We began with a nanobody set against a MurNAc-LAA domain-containing protein from the Terrabacteria group, possibly just one domain of it. Every structure and every change in binding here was computed, and none was measured.

The target: MFLNNRDIKGIVVDAGHGGSDPGAISNGIYEKDLNLKAANYMYKRLQELGIPSVITRDTDQTLSREERLDIMNNSFGNGRDVIILSNHINSGGGEGQSVTK

The starting nanobody: QVQLVESGGGLVQAGGSLRLSCAASGSISNAIILGWYRQAPGKQRELVAVILFSSITLYADSVEGRSTISSDNAKNTVYLQLSSLKPEDTAVYYCNAELLSAGGEPEIYEYWGQGTQVTVSS

The two are predicted to dock like this:
């Protein structure tokens, strides 16, 4: 049903930062926690919609750059038929979201 | 509390076009997901189109090539352009927004409009 453009193999949902890397911090709110909440929500919705997907982290954990790239590049391969959906929410109380392909 | 109000539905002949609008009472710039769904009588509600993280658009196979979802965050409005309409497109169309709260404890809230009827005559 989904991925009707270009026969997408799957979506990797990336929760930016995590664990010992809090990201931006403002008013006691850590970017890593906002990113995780958004990523878990997106992942749940993708699963409910039947879209092949994985998530880089589903808990507050530290991912090395190597671990994160391994998930991004090797979960569905690294071709143009894989979407990397990265979520980085700035700590200033507003929202910023990004998508990397 | 955000309210979503759909408009632009109606009766149209097969082969025609409609543009559906969904006006939000608050900001949609914080959307995790913006979407359009539809439900025909006796059927389950199905996804038509979705915008993920305000960037990636995905479409159901049944409307691929005949639909475009978009948003105008300055106007807090989500659109669905439908063309080459078929009788099978007859349904109530619902707008969906899933928004991350900006203040207090972070939380994602799911909002739905009340729907707009699209009827395509053969």
């Amino acid at each position: 049903m989904f991925l009707n453009n270009r026969d997408i193999k799957g979506i990797v949902v990336d929760a930016g930062h995590g664990g010992s890397d809090p990201g931006a911090i403002s008013n006691g709110i850590y970017e890593k926690d906002l990113n995780l909440k958004a990523a878990n929500y997106m992942y749940k919705r993708l699963q409910e919609l039947g879209i092949p997907s994985v998530i880089t982290r589903d808990t507050d954990q530290t991912l090395s750059r190597e671990e994160r790239l391994d998930i991004m590049n090797n979960s569905f391969g690294n071709g143009r038929d894989v979407i990397i959906l990265s979520n980085h929410i700035n700590s200033g109380g507003g929202e910023g979201q990004s998508v990397t392909k | 509390q955000v309210q979503l109000v759909e408009s632009g539905g109606g009766l149209v002949q097969a082969g025609g076009s409609l543009r559906l609008s969904c006006a939000a009472s608050g900001s949609i710039s914080n959307a995790i997901i913006l979407g359009w769904y539809r439900q025909a009588p006796g059927k389950q509600r199905e996804l038509v189109a979705v915008i993920l993280f305000s960037s990636i658009t995905l479409y159901a196979d049944s409307v691929e090539g005949r639909s475009t979802i978009s948003s105008d965050n300055a106007k807090n409005t989500v659109y669905l352009q439908l063309s080459s309409l078929k009788p099978e497109d007859t349904a109530v169309y619902y707008c969906n927004a899933e928004l991350l709260s900006a203040g207090g404890e972070p939380e994602i809230y799911e909002y739905w409009g009340q729907g707009t009827q699209v009827t395509v005559s053969s």

Residues are numbered sequentially along each chain, not by an antibody scheme. The binder's CDR2 laid L52, F53 and I56 against a hydrophobic patch formed by the target's M42, I83 and L85. CDR3 followed a target helix, with I108 against K37 and Y41, and E98 and E110 forming salt bridges to R45. Each mutant was built on the best design so far, the reference, and compared with it.

## Mutant 1

After S54G and I56P, predicted affinity was about the same, and the reference stayed. The binder's proline kept target L85 and traded I83 for L3, perhaps an even exchange. Position 54 hardly engaged the target as either serine or glycine.

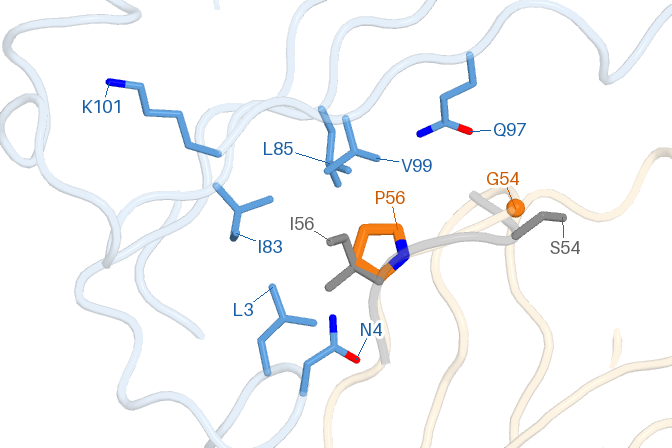
I56P and S54G near target L3, I83, L85 and Q97, with old side chains gray, new ones orange and target residues blue. The close-ups each come from a single predicted structure, whose polar contacts are dashed; the discussion ignores those that don't recur across predictions.

## Mutant 2

Flag on I32Y with S54R: a predicted affinity loss. In CDR1, tyrosine pressed against target A38, Y41 and M42, which isoleucine had only grazed, while the arginine found no partner. The binder moved and its I33 and L52 lost target M42, so the ring may have crowded the site.

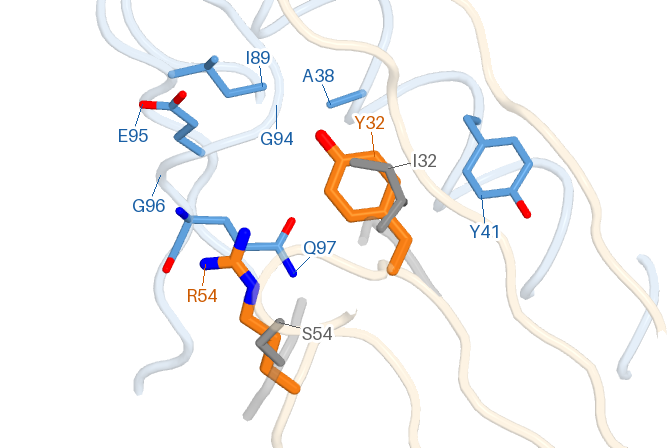
I32Y and S54R with target A38, Y41 and Q97.

## Mutant 3

In the I56V, Y59N variant, modelled recognition of the target was better, and this became the reference. The smaller valine kept target I83 and L85 and added V99. The binder's N59 made a backbone-to-backbone hydrogen bond with target F2, which tyrosine had only brushed. Either could have helped.

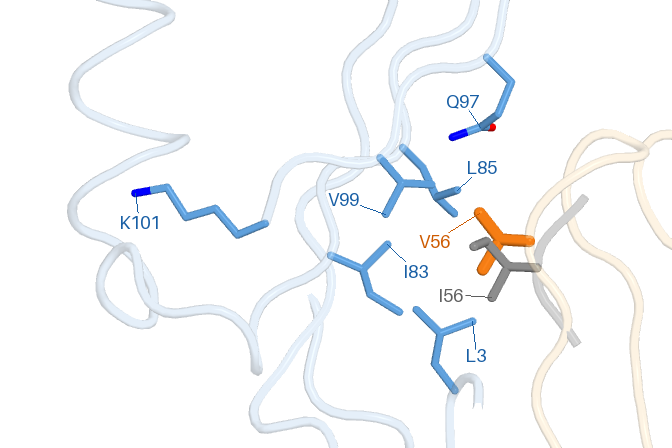
I56V with target I83, L85 and V99.

## Mutant 4

After I33D and S55N, predicted affinity was lower. Aspartate gained a hydrogen bond to target Y41 and a salt bridge to R45, but gave up isoleucine's contact with M42. Stripping water from a charge beside a hydrophobic patch may have cost more than those bonds returned. The binder's position 55 stayed unengaged.

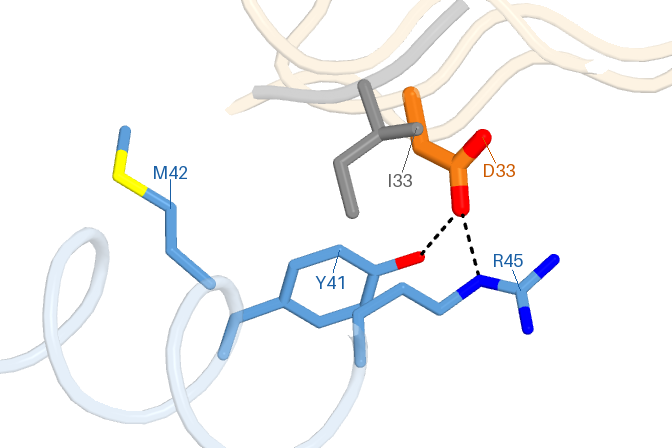
I33D with target Y41, M42 and R45.

## Mutant 5

I32S with T57A raised a flag for a predicted affinity loss. Serine swapped packing against target A38 for a hydrogen bond to Q97, and alanine's backbone bonded to target N5. But the binder settled differently, its L52 leaving target M42 and L85. New polar bonds apparently did not make up for that.

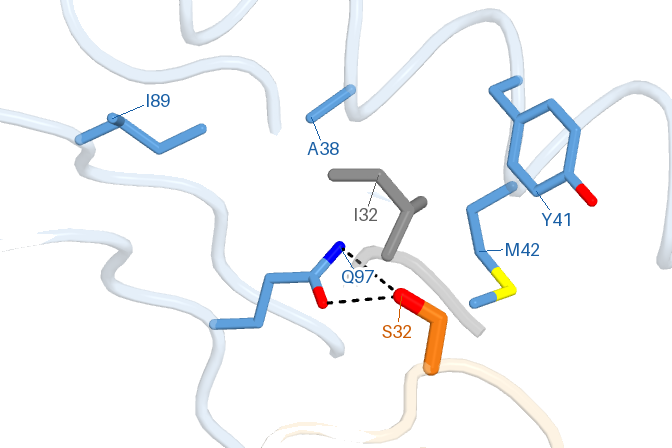
I32S with target A38 and Q97.

## Mutant 6

With I32L and N59Y, modelled recognition was intact, and the reference stood. Leucine met target A38 as isoleucine had. Restoring the binder's tyrosine removed the backbone bond to target F2, suggesting that this bond mattered little.

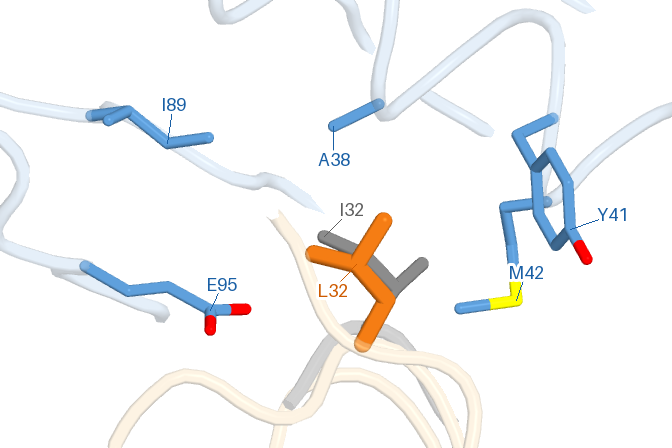
I32L with target A38, Y41 and M42.

## Mutant 7

After N30S and L52G, predicted affinity was far lower. The binder's N30 had scarcely reached the target, and serine made no lasting contact. Glycine, however, removed leucine's packing against target M42 and L85, and the neighbouring F53 lost target A38 and N87. A hole in the hydrophobic interface was the likely cause.

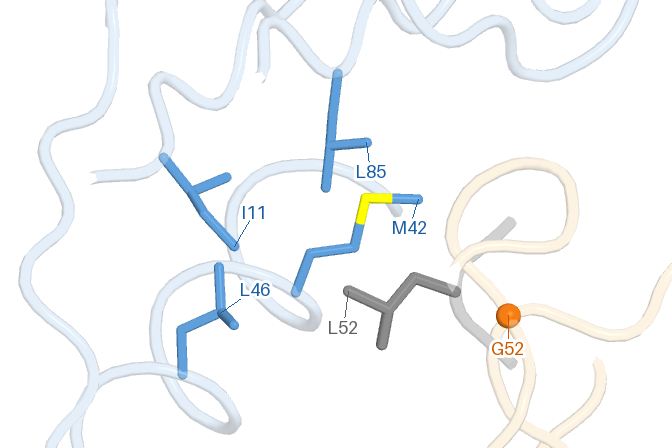
L52G with target M42, L46 and L85.

## Mutant 8

Flag on L52I with S55A: a computed drop in affinity. Isoleucine held target M42 but lost L85, as did the binder's V56, while the alanine picked up target V99. Isoleucine branches closer to the backbone than leucine, so shape may have mattered as much as hydrophobicity.

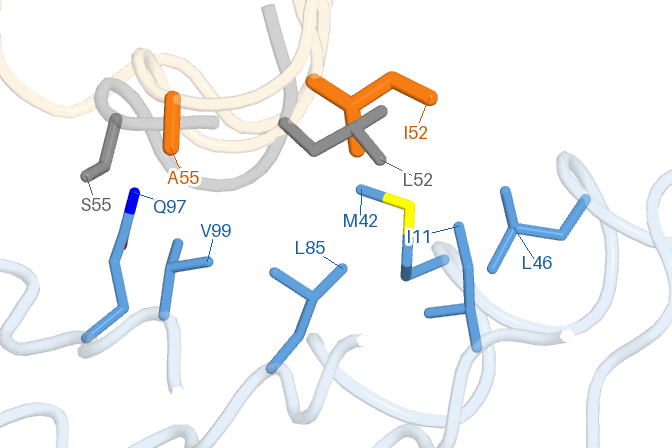
L52I and S55A with target M42, L85 and V99.

## Mutant 9

In the N30H, E98Y variant, predicted recognition was poorer. Histidine gained a hydrogen bond to target E95. In CDR3, tyrosine still lay against target Y41, but lacked glutamate's hydrogen bond to it and its salt bridge to R45. Those losses may have counted, or the bulky ring may have fitted badly.

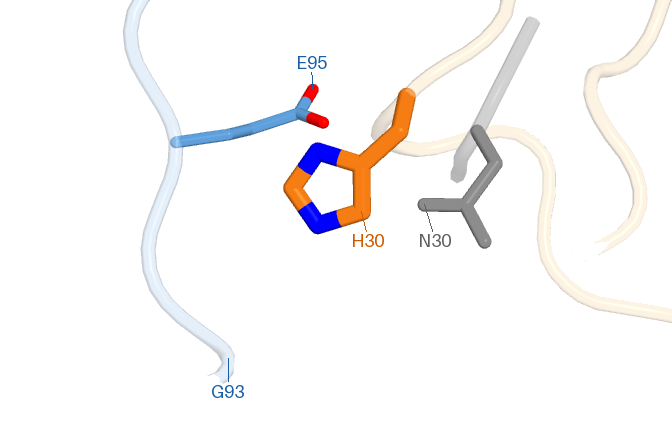
N30H with target G93 and E95.

## Mutant 10

After N59Y and P106G, computed affinity was essentially unchanged, so the reference remained. The bond to target F2 vanished again. Glycine gave up proline's packing against target I29 and L34, while the binder's E105 gained a backbone bond to target K37, possibly compensating.

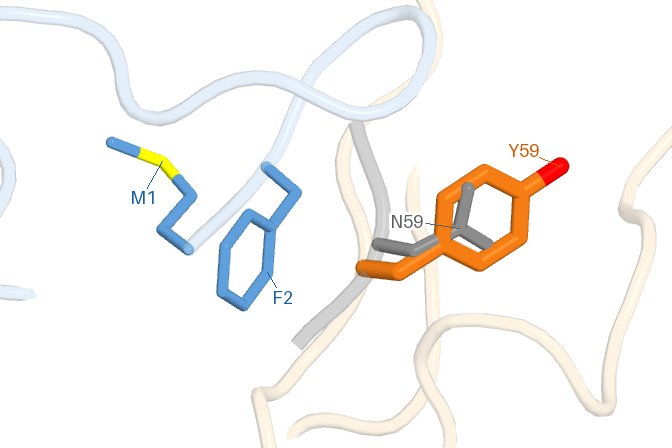
N59Y with target M1 and F2.

## Mutant 11

L52V with V56I was flagged for a large predicted affinity loss. Isoleucine at 56 touched the same target residues as valine had. The shorter valine at 52 lost target M42 and only skimmed L85, which pointed again to leucine's reach.

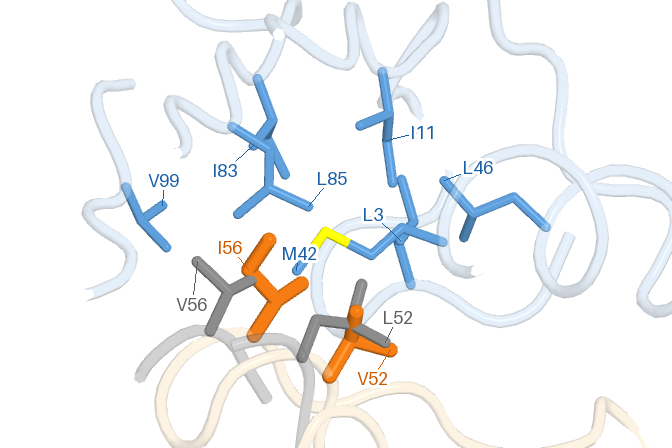
V56I and L52V with target M42, I83, L85 and V99.

## Mutant 12

In the F53I, I108L variant, modelled recognition was poorer. Isoleucine at 53 kept target M42 and L85 and reached Q97, but lost the ring's contacts with A38 and N87. Leucine at 108 kept target Y41 but lost K37. Thinner packing at either site could have been responsible.

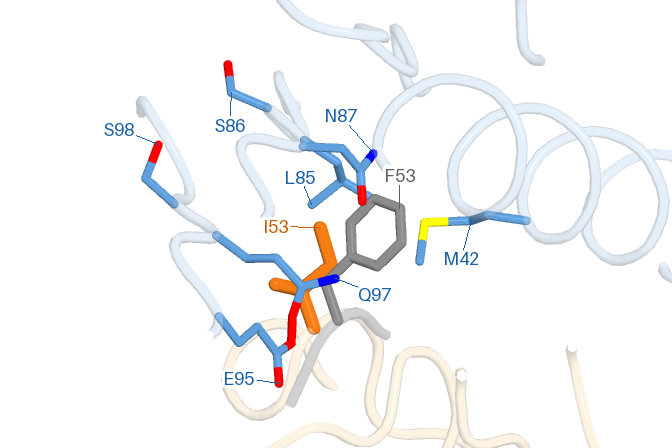
F53I with target M42, L85, N87 and Q97.

## Mutant 13

After L52H and V56H, predicted affinity was much lower. H52 still touched target M42 and L85 and added L46, while H56 kept I83 and L85 but lost V99. With so much contact retained, the problem was probably chemical: polar rings set against a hydrophobic surface.

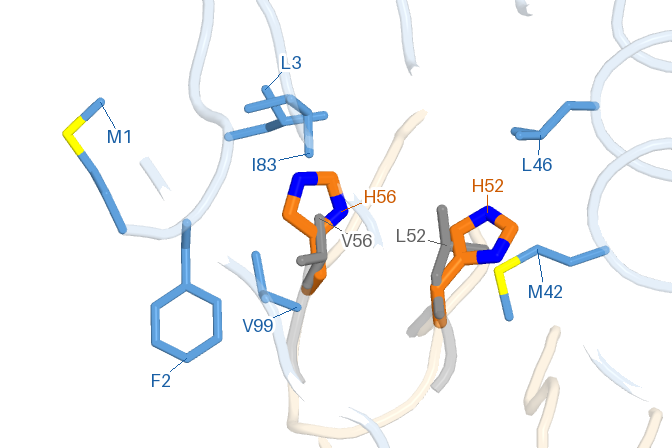
V56H and L52H with target M42, L46, I83 and V99.

## Mutant 14

Flag on T57S with I108Q: a predicted loss of affinity. The binder's T57 had little contact to lose. Glutamine abandoned isoleucine's place against target K37 and Y41, and the binder's L100 and P106 lost contacts too. That helix face seemed to favor a nonpolar partner.

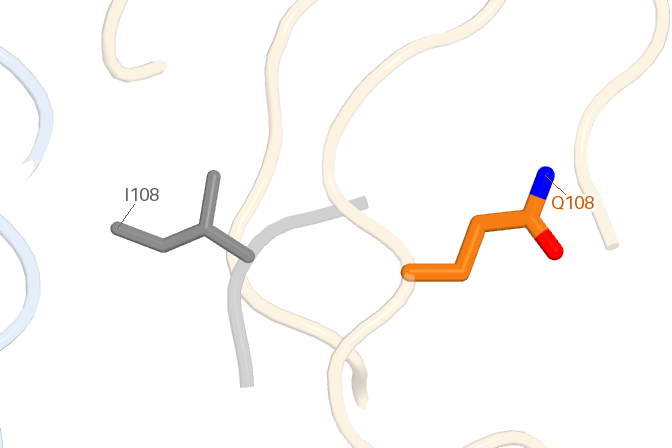
I108Q, with the old binder laid onto the new pose and no target residue close enough to draw.

## Mutant 15

In the N30F, G103Q variant, predicted recognition was intact, leaving the reference in place. Neither new side chain held onto the target, and the old residues had contributed next to no contact, so both positions probably lay outside the working interface.

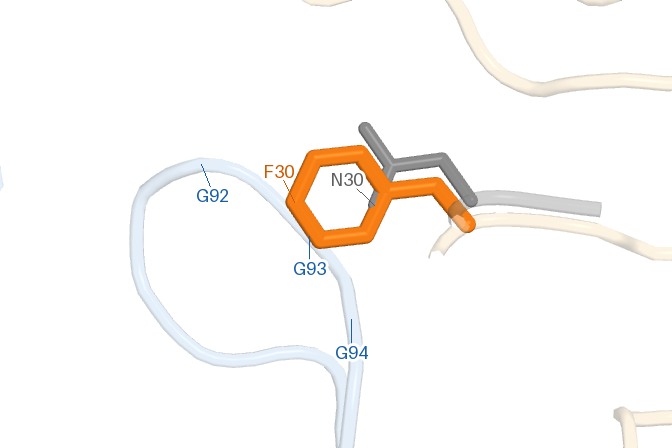
N30F with target G92, G93 and G94.

## Mutant 16

After I33L and E98P, predicted affinity was higher, giving a new reference. Leucine kept target R45 and exchanged M42 for Y41. Proline stayed against target Y41 without glutamate's hydrogen bond or salt bridge, so those were not indispensable. The binder repositioned, bringing its I32 onto target Y41 and M42, although its L52 left target L85. Closer nonpolar packing along the helix may have explained the gain, but neither replacement was tested alone.

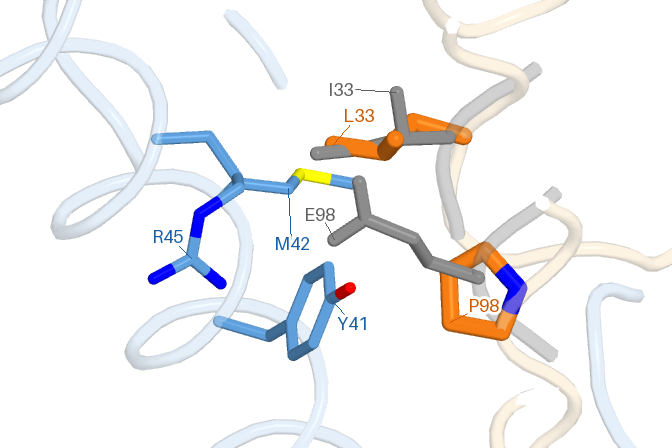
I33L and E98P with target Y41, M42 and R45.

## Mutant 17

G104A with I108F raised a flag for a predicted affinity gain, and became the reference. Phenylalanine kept target K37 and Y41 and extended to L34 and A38, plausibly covering the helix face more fully. Alanine's backbone bonded to target N27, whereas glycine had only brushed I29. The binder's framework Y37 also gained hydrogen bonds to target R45 and E48.

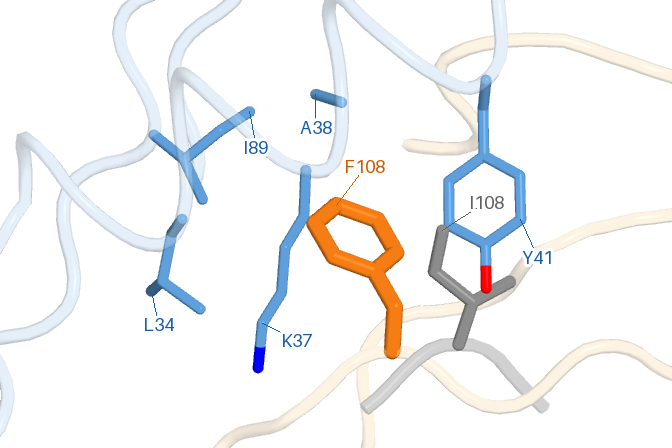
I108F with target L34, K37, A38 and Y41.

## Mutant 18

In the N59Y, A104D variant, modelled recognition was about the same, and the reference held. Position 59 bonded to target N5 and position 104 to target N27, both before and after. These bonds used backbone atoms, which probably explained the tolerance.

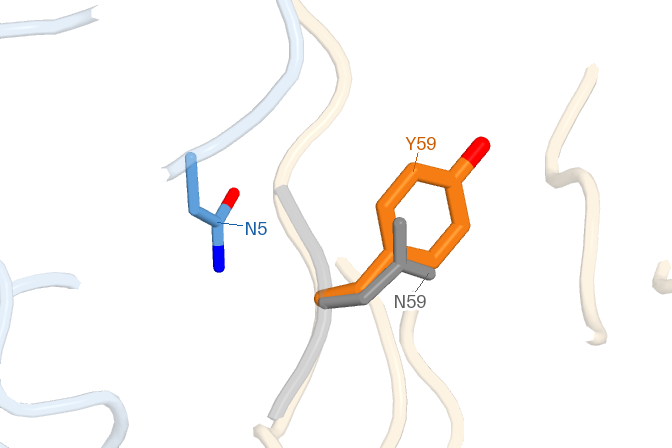
N59Y with target N5.

## Mutant 19

After F53L and L58F, predicted affinity was far lower. Leucine at 53 retained target S98 and V99 and added Q97, but lost M42, L85, S86 and N87. Phenylalanine at 58 added target L3, N4 and I51 to N5 and I11, and the binder shifted. Extra contact at the edge apparently could not replace a ring in the center.

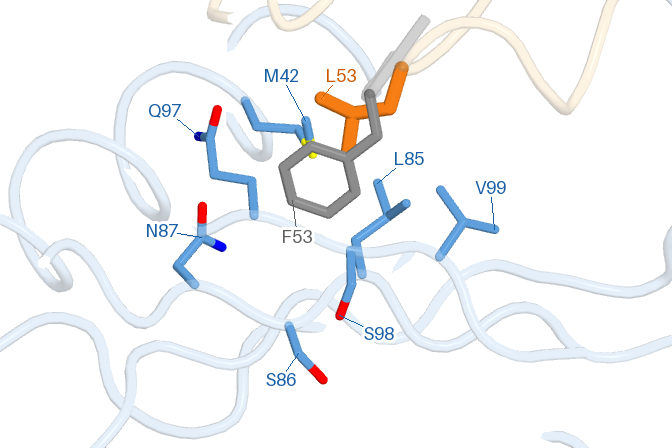
F53L with target M42, L85, N87 and V99.

## What the predictions favor

The best design was mutant 17, carrying I33L, I56V, Y59N, E98P, G104A and I108F. It was predicted to bind far better than the start, with a confidently modelled interface.

Its sequence: QVQLVESGGGLVQAGGSLRLSCAASGSISNAILLGWYRQAPGKQRELVAVILFSSVTLNADSVEGRSTISSDNAKNTVYLQLSSLKPEDTAVYYCNAPLLSAGAEPEFYEYWGQGTQVTVSS

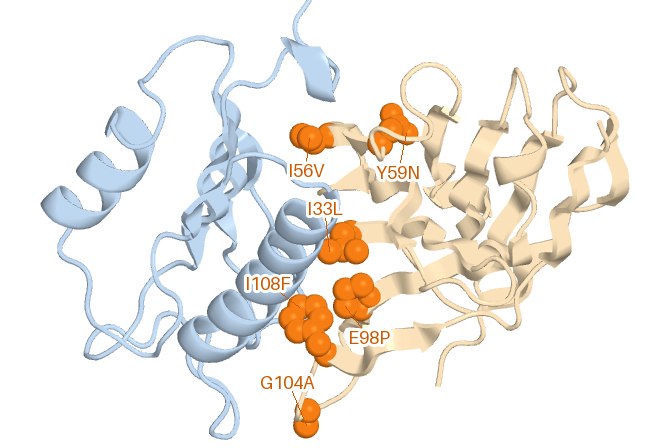
The whole final complex, with the target pale blue, the binder pale orange and side chains that differ from the start as orange spheres.

Because replacements came in pairs, these preferences are inferences. On the target's hydrophobic patch around M42, I83 and L85, the predictions favored leucine at binder position 52, phenylalanine at 53 and a compact nonpolar residue such as valine at 56. Along the target helix from L34 to R45, they favored isoleucine or leucine at 32, leucine at 33 paired with proline at 98, and phenylalanine at 108. The binder's Y37, N96 and E110 supplied polar partners for target R45, while positions 30, 59, 103 and 104 looked tolerant.

The changes to avoid were shrinking or reshaping the binder's L52, removing the ring at 53, and putting polar side chains at 32, 33, 52 or 108. Added hydrogen bonds generally did not rescue predicted affinity when that central packing was lost.